Nanobody variants against the chemotaxis protein CheC

The target is the chemotaxis protein CheC from Euryarchaeota.

Target sequence: MEISEEVIDGIRELVTIGVGHSAGMLNDLTNAHITLTVPDVHIFKMGQENAFTPVLYPMTPEGTSQVTMSFFGECTGSLHLIFPNKSAINLVIILTKEDESPDEMDALRVETLMEVGNIIMSSVMSSFSILLTSRLSFLFPSYQTGIWNMNNSASQVSSDIGIMARTRFEVHEKEIEGLLFFFLTESSFKHIQKRILEIMECGL

Starting nanobody, numbered sequentially along the chain rather than by an antibody scheme: QVQLQESGGGLVQAGGSLRLSCAASGSTLSSSFVGWYRQAPGKQREFVAISFRKDADFAGSVKGRFTISRDNAKNTVYLQMNSLEPEDTAVYYCNVVKDGRLYWGQGTQVTVSA

Backbone model:
């Protein structure tokens, strides 16, 4: 599959706008000084992703905290927000101003991270609304923990295309990095690609 | 270095109109997504609009009242706000992405009196 630089750039910009808005919302909730960068966005066909996944998270033998939100309608797919477990705990502690003990994801921390995930993922999908003619239906976010396996996650939704965005949040002098994955059916991605090219007046 | 400057804010009575401007240097807005956000005192910064060239989408609370236009020769995007309500009172910000970084303007105050 050949993907033009205009499509890649459009996706990168929309993700950056959505994630940047979510950082502002989190800053307002916490009175934190949150800044945001989206240094990397990659688009890949499922089955071709192995070259970078281990490099991205080689240092999380304890596993990750994962928030997933599926969507259906004009486009069908899922969003996955993934943090190393320690990073997820640190983020929740900063946002709730709670004690650092215990050093684990308890039920309250899980609910807090799911709300954070809902804010981030909804903000990103709002920026993508310029590509759509109708609203999507979203399932309530779900939480998982453990060693994240992109292939198993993508297989559950029968996805053909993945979009990976590395995001960097700086919160209270701490740097927290997460990964945001979109997993899409091929038809959903082709729809997005066509809309980006039409809006950018490219590909004619 | 990207710099954004919002202007056109001010005090207006309910039902009135304002046009905000987002002028840029260091980035070409004609080939970029430009977002508009607002923040009222004590509230979160919220989405207002997103645009690219001739296309735009809006938050539900402003849809039908706000529109976007562009002047590419001036590297400027406009947010036309009609039928303003006191709930529209906020600082309005535009933003643009360049090189994986989101840049914001300094904001312009809009105050809508009853």

All structures and changes in binding described here are computational predictions, not experimental observations.

The first variant carries D55L in CDR2, and its predicted effect relative to the starting nanobody is negative. The mutation exchanges a short acidic side chain for a branched hydrophobic one. Neither sequence settles into a reliable position on CheC, so no contacts are available to explain the difference. The starting design remains the incumbent.

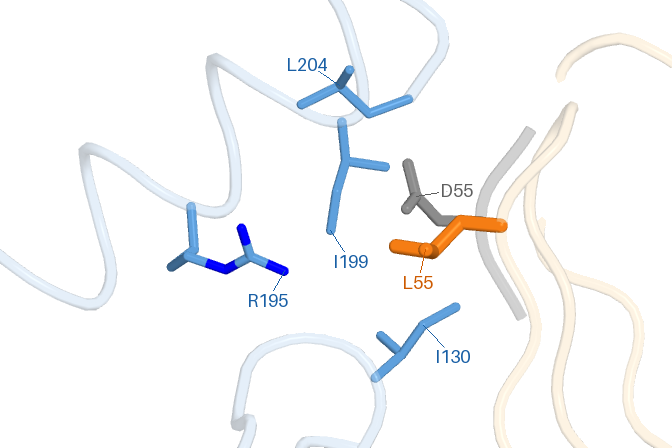
D55L near target residues I130, R195, I199 and L204, with the old side chain in gray, the new one in orange and the target's residues in blue. Throughout, dashed lines are the polar contacts of just the one model drawn; only those that persist from model to model count as bonds in the text.

Combining F52V/D57V in CDR2 with V97K/R101Q in CDR3 has a negative predicted effect. The set removes an aromatic ring and an acid from one loop and relocates a positive charge within the other. The binding geometry is still uncertain, and the decline cannot be traced to any one of the four mutations.

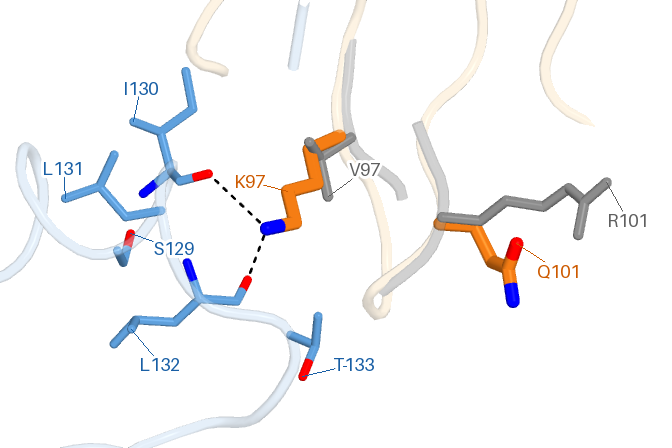
V97K and R101Q near target residues S129 to T133, with the old binder superimposed on the new pose.

For G100N/L102E, both in CDR3, the predicted effect is negative. Asparagine restricts the backbone more than glycine does, and glutamate puts a charge in place of a hydrophobic side chain. With no dependable complex before or after, the structures offer no explanation, and the incumbent is unchanged.

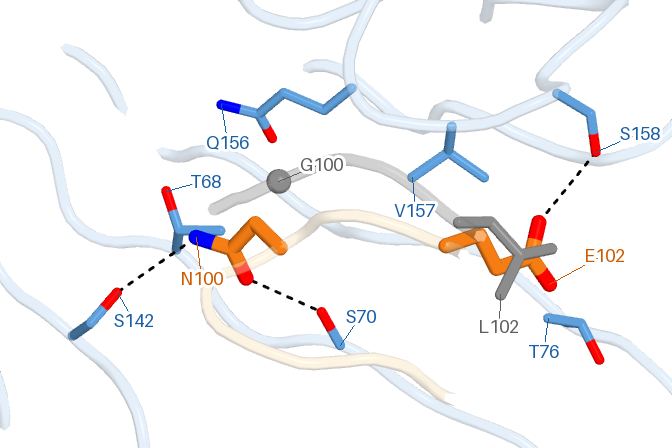
G100N and L102E near target residues T68, S70, T76, S142 and Q156 to S158, with the old binder superimposed on the new pose.

D55Y, in CDR2, has a large positive predicted effect. The nanobody now takes up a defined position, in which its Y55 forms a hydrogen bond with the target's R195 and lies against R195, I199 and C202. Tyrosine offers a broad ring to cover nonpolar surface and a hydroxyl to engage a polar partner at its edge. Leucine did not help here, which suggests that removing the acid or adding hydrophobicity is not enough. This variant becomes the incumbent.

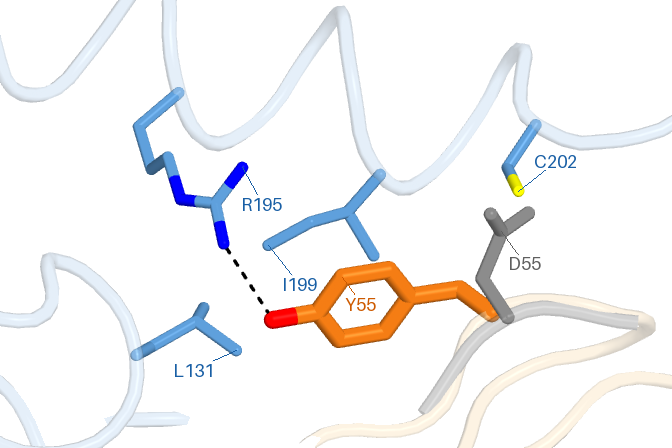
D55Y with target residues L131, R195, I199 and C202, with the old binder superimposed on the new pose.

The predicted effect of Y55F, at the same CDR2 position, is strongly negative. The phenylalanine ring still meets the target's I199 and C202 and also reaches L131, but both the hydrogen bond and the packing with R195 disappear. Because the two side chains differ only by a hydroxyl, the comparison points to that group as an important part of what tyrosine contributes. Y55 is retained.

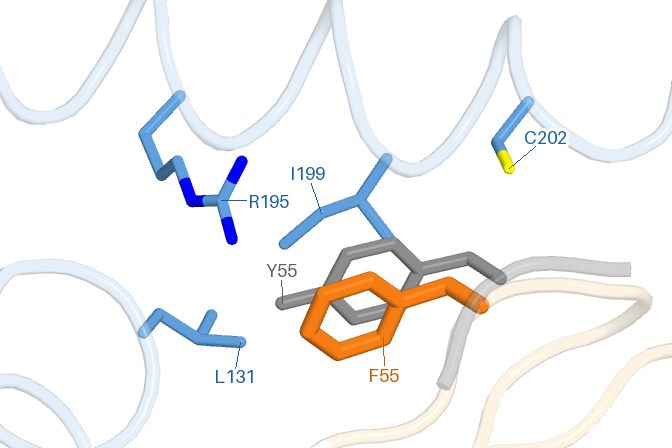
Y55F with target residues L131, R195, I199 and C202.

Two glutamine substitutions in CDR3, D99Q/R101Q, produce a large negative predicted effect. In the incumbent, the binder's D99 only grazes the target's R12, while R101 rests against T35 and T37 on a target strand. The variant has no well-defined binding position. Shortening R101 may remove useful contact with the threonines, although neutralizing D99 near a target arginine could also contribute.

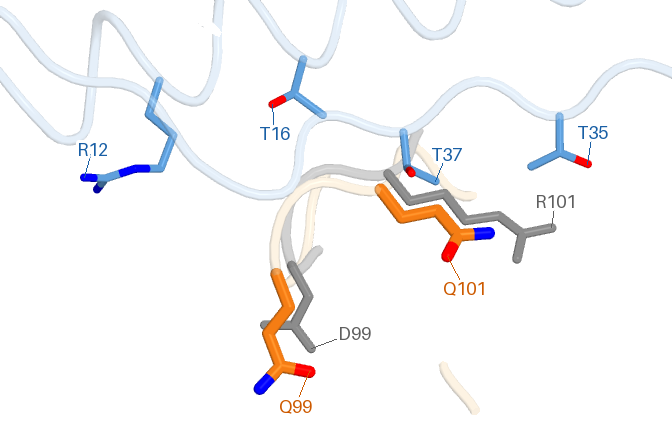
D99Q and R101Q with target residues R12, T16, T35 and T37.

Y55L/R101K alters CDR2 and CDR3 together, and the predicted effect is strongly negative. The model can no longer place the nanobody with confidence. Leucine has neither the ring nor the hydroxyl with which Y55 engages the target's R195, I199 and C202. Lysine keeps the charge of R101 but lacks its flat guanidinium group. The earlier results at position 55 make leucine a plausible cause, so this variant says little about lysine alone.

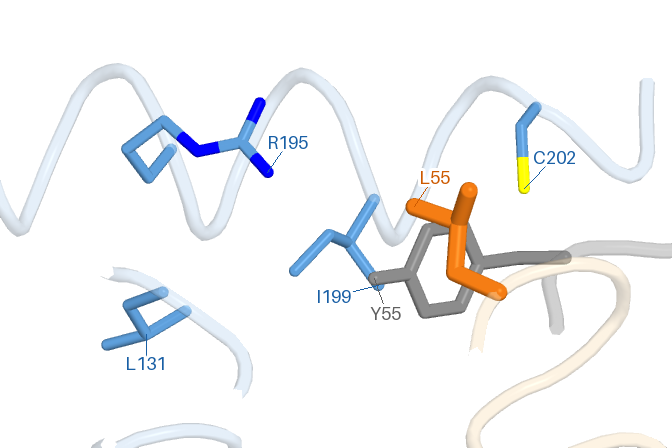
Y55L with target residues L131, R195, I199 and C202.

With V97D/G100E in CDR3, the predicted effect is large and negative. The incumbent's V97 sits against E13, T16 and I17 on a target helix, and its G100 makes a backbone-to-backbone hydrogen bond with the target's V38. No reliable complex remains after the mutations. Aspartate would bring a negative charge close to E13 and the nonpolar I17, while a side chain at position 100 could disturb the backbone pairing. Either might account for the loss.

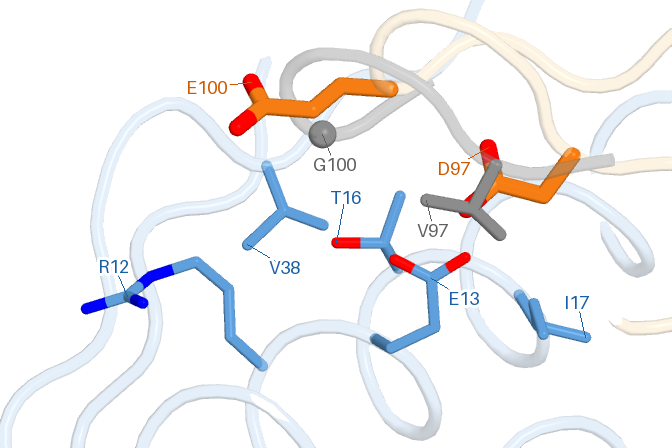
V97D and G100E with target residues R12, E13, T16, I17 and V38.

R53S in CDR2, together with L102A in CDR3, gives a strongly negative predicted effect. Beforehand, the binder's R53 donates a hydrogen bond to the backbone of the target's M200, and L102 covers the target's I17 and G20. Both replacements are much shorter, and the binding position becomes uncertain. Serine probably cannot span the distance to M200, and alanine would fill less of the space that a glycine leaves open on a helix surface. Their contributions are not separated.

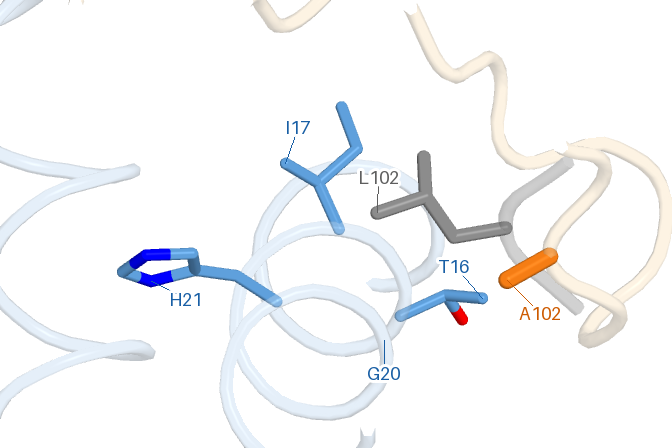
L102A with target residues T16, I17, G20 and H21.

The single CDR2 mutation R53Y has a large negative predicted effect. The hydrogen bond from the binder's R53 to the backbone of the target's M200 is given up, and no trustworthy arrangement takes its place. Tyrosine is large and can donate a hydrogen bond, but it is rigid and uncharged. The result suggests that arginine's flexible reach or its charge matters here, and that bulk is no substitute.

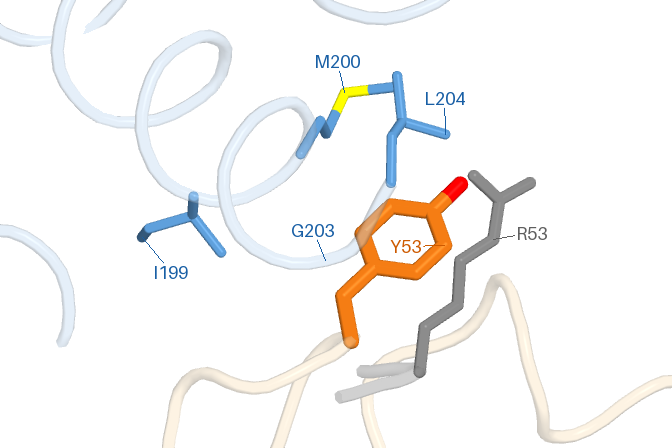
R53Y with target residues I199, M200, G203 and L204.

S32R in CDR1 is paired with F52Y in CDR2, and the predicted effect is positive. Where S32 made no consistent contact, R32 brushes the target's E13, an acid that may favor a nearby positive charge. Y52 lies against the target's I199 and M200 just as F52 did.

Unmutated residues also adjust. The binder's F33 gains a backbone hydrogen bond to the target's E13 and leaves L131, I50 meets the target's I130, and R101 loses contact with the target's T35. Y55 switches its hydrogen bond from the target's R195 to the backbone of I130. The gain may lie in this broader adjustment, and neither mutation can be credited alone. Both pass into the new incumbent.

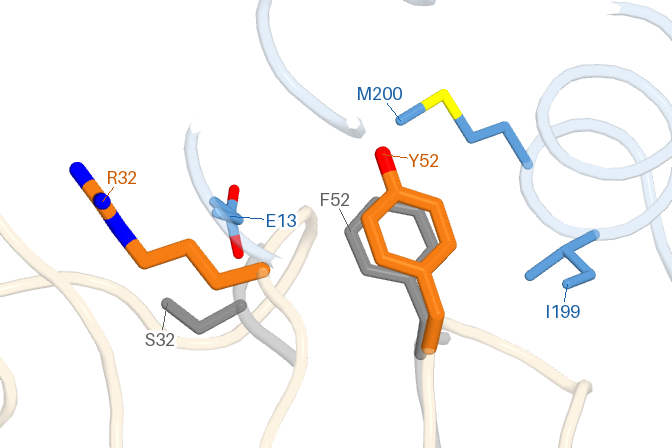
S32R and F52Y with target residues E13, I199 and M200.

For Y52K/A56L in CDR2 combined with V97A/D99E in CDR3, the predicted effect is positive. K52 preserves the contacts with the target's I199 and M200 and adds a salt bridge to E13. Lysine suits such a site because its hydrocarbon stem can lie along nonpolar residues while its charged tip reaches an acid. The smaller A97 touches only the target's T16, whereas V97 also met E13 and I17. Positions 56 and 99 make no persistent contact before or after.

Elsewhere, the binder's F33 gains contact with the target's I17, R53 lies against the target's M200, and framework residue Y37 forms a hydrogen bond with the target's H21. The binder's R45 loses a backbone hydrogen bond with H21, and Y55 leaves the target's C202. The salt bridge is a plausible source of the improvement, but no variant isolates it. All four mutations are carried forward.

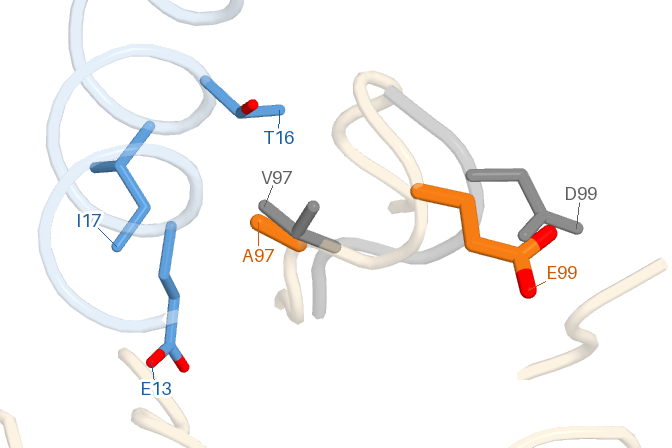
V97A and D99E with target residues E13, T16 and I17.

The CDR2 pair I50D/Y55H has a strongly negative predicted effect. The nanobody shifts on the target. Y55 had covered the target's I130 and I199 and bonded to the I130 backbone, but the shorter H55 makes only marginal contact with R195. D50 presses against the target's I130, which I50 had only skimmed, placing an acid beside a hydrophobic side chain. The binder also loses the salt bridge from K52 to E13 and the contact between R53 and M200. Either mutation could drive the displacement, and the incumbent stands.

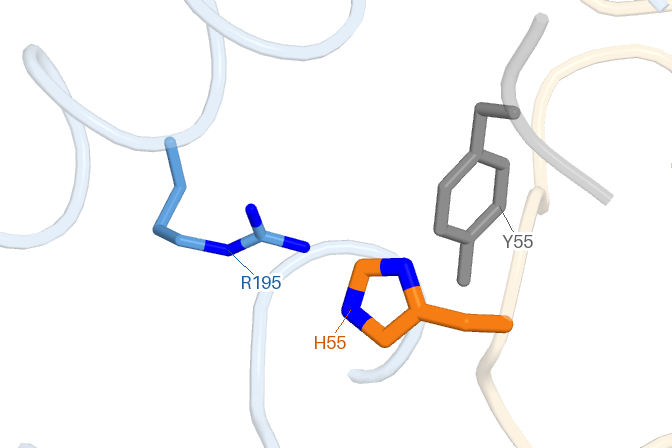
Y55H with target residue R195, with the old binder superimposed on the new pose.

R32E/I50Q/R53N/L102F spans all three CDRs, and its predicted effect is large and negative. The variant cannot be positioned reliably, so any explanation rests on the incumbent's contacts. E32 would put a like charge near the target's E13, Q50 would bring a polar group toward I130, and N53 may be too short to cover M200. F102 could crowd the helix surface at the target's I17, G20 and H21, where leucine fits. The individual costs are unknown.

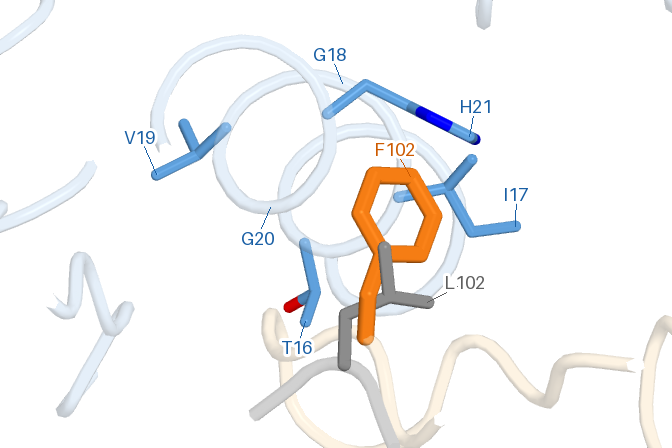
L102F with target residues T16 to H21, with the variant superimposed on the earlier design's pose.

S31W in CDR1, R53I/Y55F in CDR2 and L102N in CDR3 together have a negative predicted effect. W31 makes fuller contact with the target's M200 than serine did, and I53 maintains contact with that methionine. F55 still covers the target's I130 and I199 but cannot form the hydrogen bond to the I130 backbone. N102 trades leucine's contacts with the target's I17, G20 and H21 for contact with T16 and a hydrogen bond to its backbone.

The binder's E99 gains a backbone hydrogen bond to the target's R12, but framework residues Y37 and W104 both lose the target's H21. The new contacts appear not to compensate for the losses around H21 and I130, and the variant is not adopted.

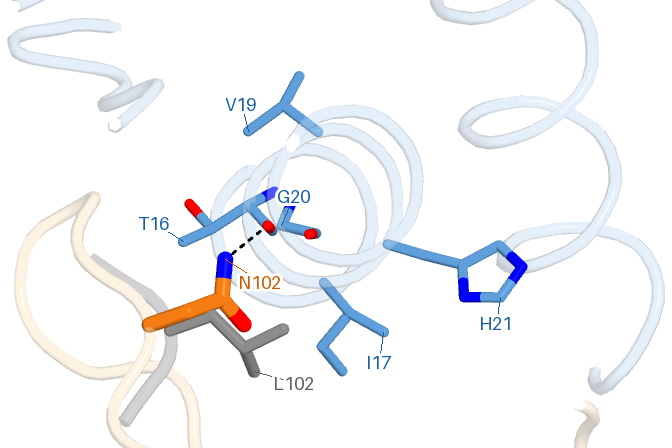
L102N with target residues T16, I17, V19, G20 and H21.

The best design overall is therefore the incumbent carrying S32R/F52K/D55Y/A56L/V97A/D99E relative to the start. The combined predicted effect is strongly positive, and the interface is modelled with confidence.

Final sequence: QVQLQESGGGLVQAGGSLRLSCAASGSTLSSRFVGWYRQAPGKQREFVAISKRKYLDFAGSVKGRFTISRDNAKNTVYLQMNSLEPEDTAVYYCNVAKEGRLYWGQGTQVTVSA

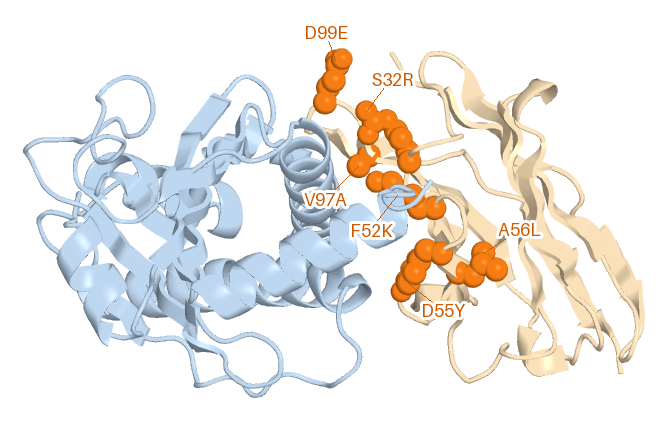
The final complex, with the target in pale blue, the binder in pale orange and the side chains that differ from the start as orange spheres.

The predictions favor a binder that covers the hydrophobic helical residues I130, I199 and M200 of CheC while engaging nearby polar groups. The clearest preference is for tyrosine at binder position 55, which supplies both a ring and a hydrogen bond. Arginine is favored at position 53, beside the target's M200. Lysine at position 52 combines nonpolar contact with a salt bridge to the target's E13, although its benefit appears only in combination. The binder's F33, never mutated, contacts the target's E13, L14, I17, I130 and I199 and bonds to E13 through its backbone.

Along the rest of the interface, the predictions favor a small nonpolar residue at binder position 97 against the target's T16, and leucine at 102 over I17, G20 and H21, with framework Y37 and W104 also meeting H21. They support keeping the binder's G100 for backbone pairing with the target's V38, and R101 beside the target's T37. They disfavor removing the hydroxyl at position 55 or placing tyrosine at 53. On the weaker evidence of combined mutations, they also argue against acids near the target's E13 or I130, and against a smaller, bulkier or polar replacement for the binder's L102.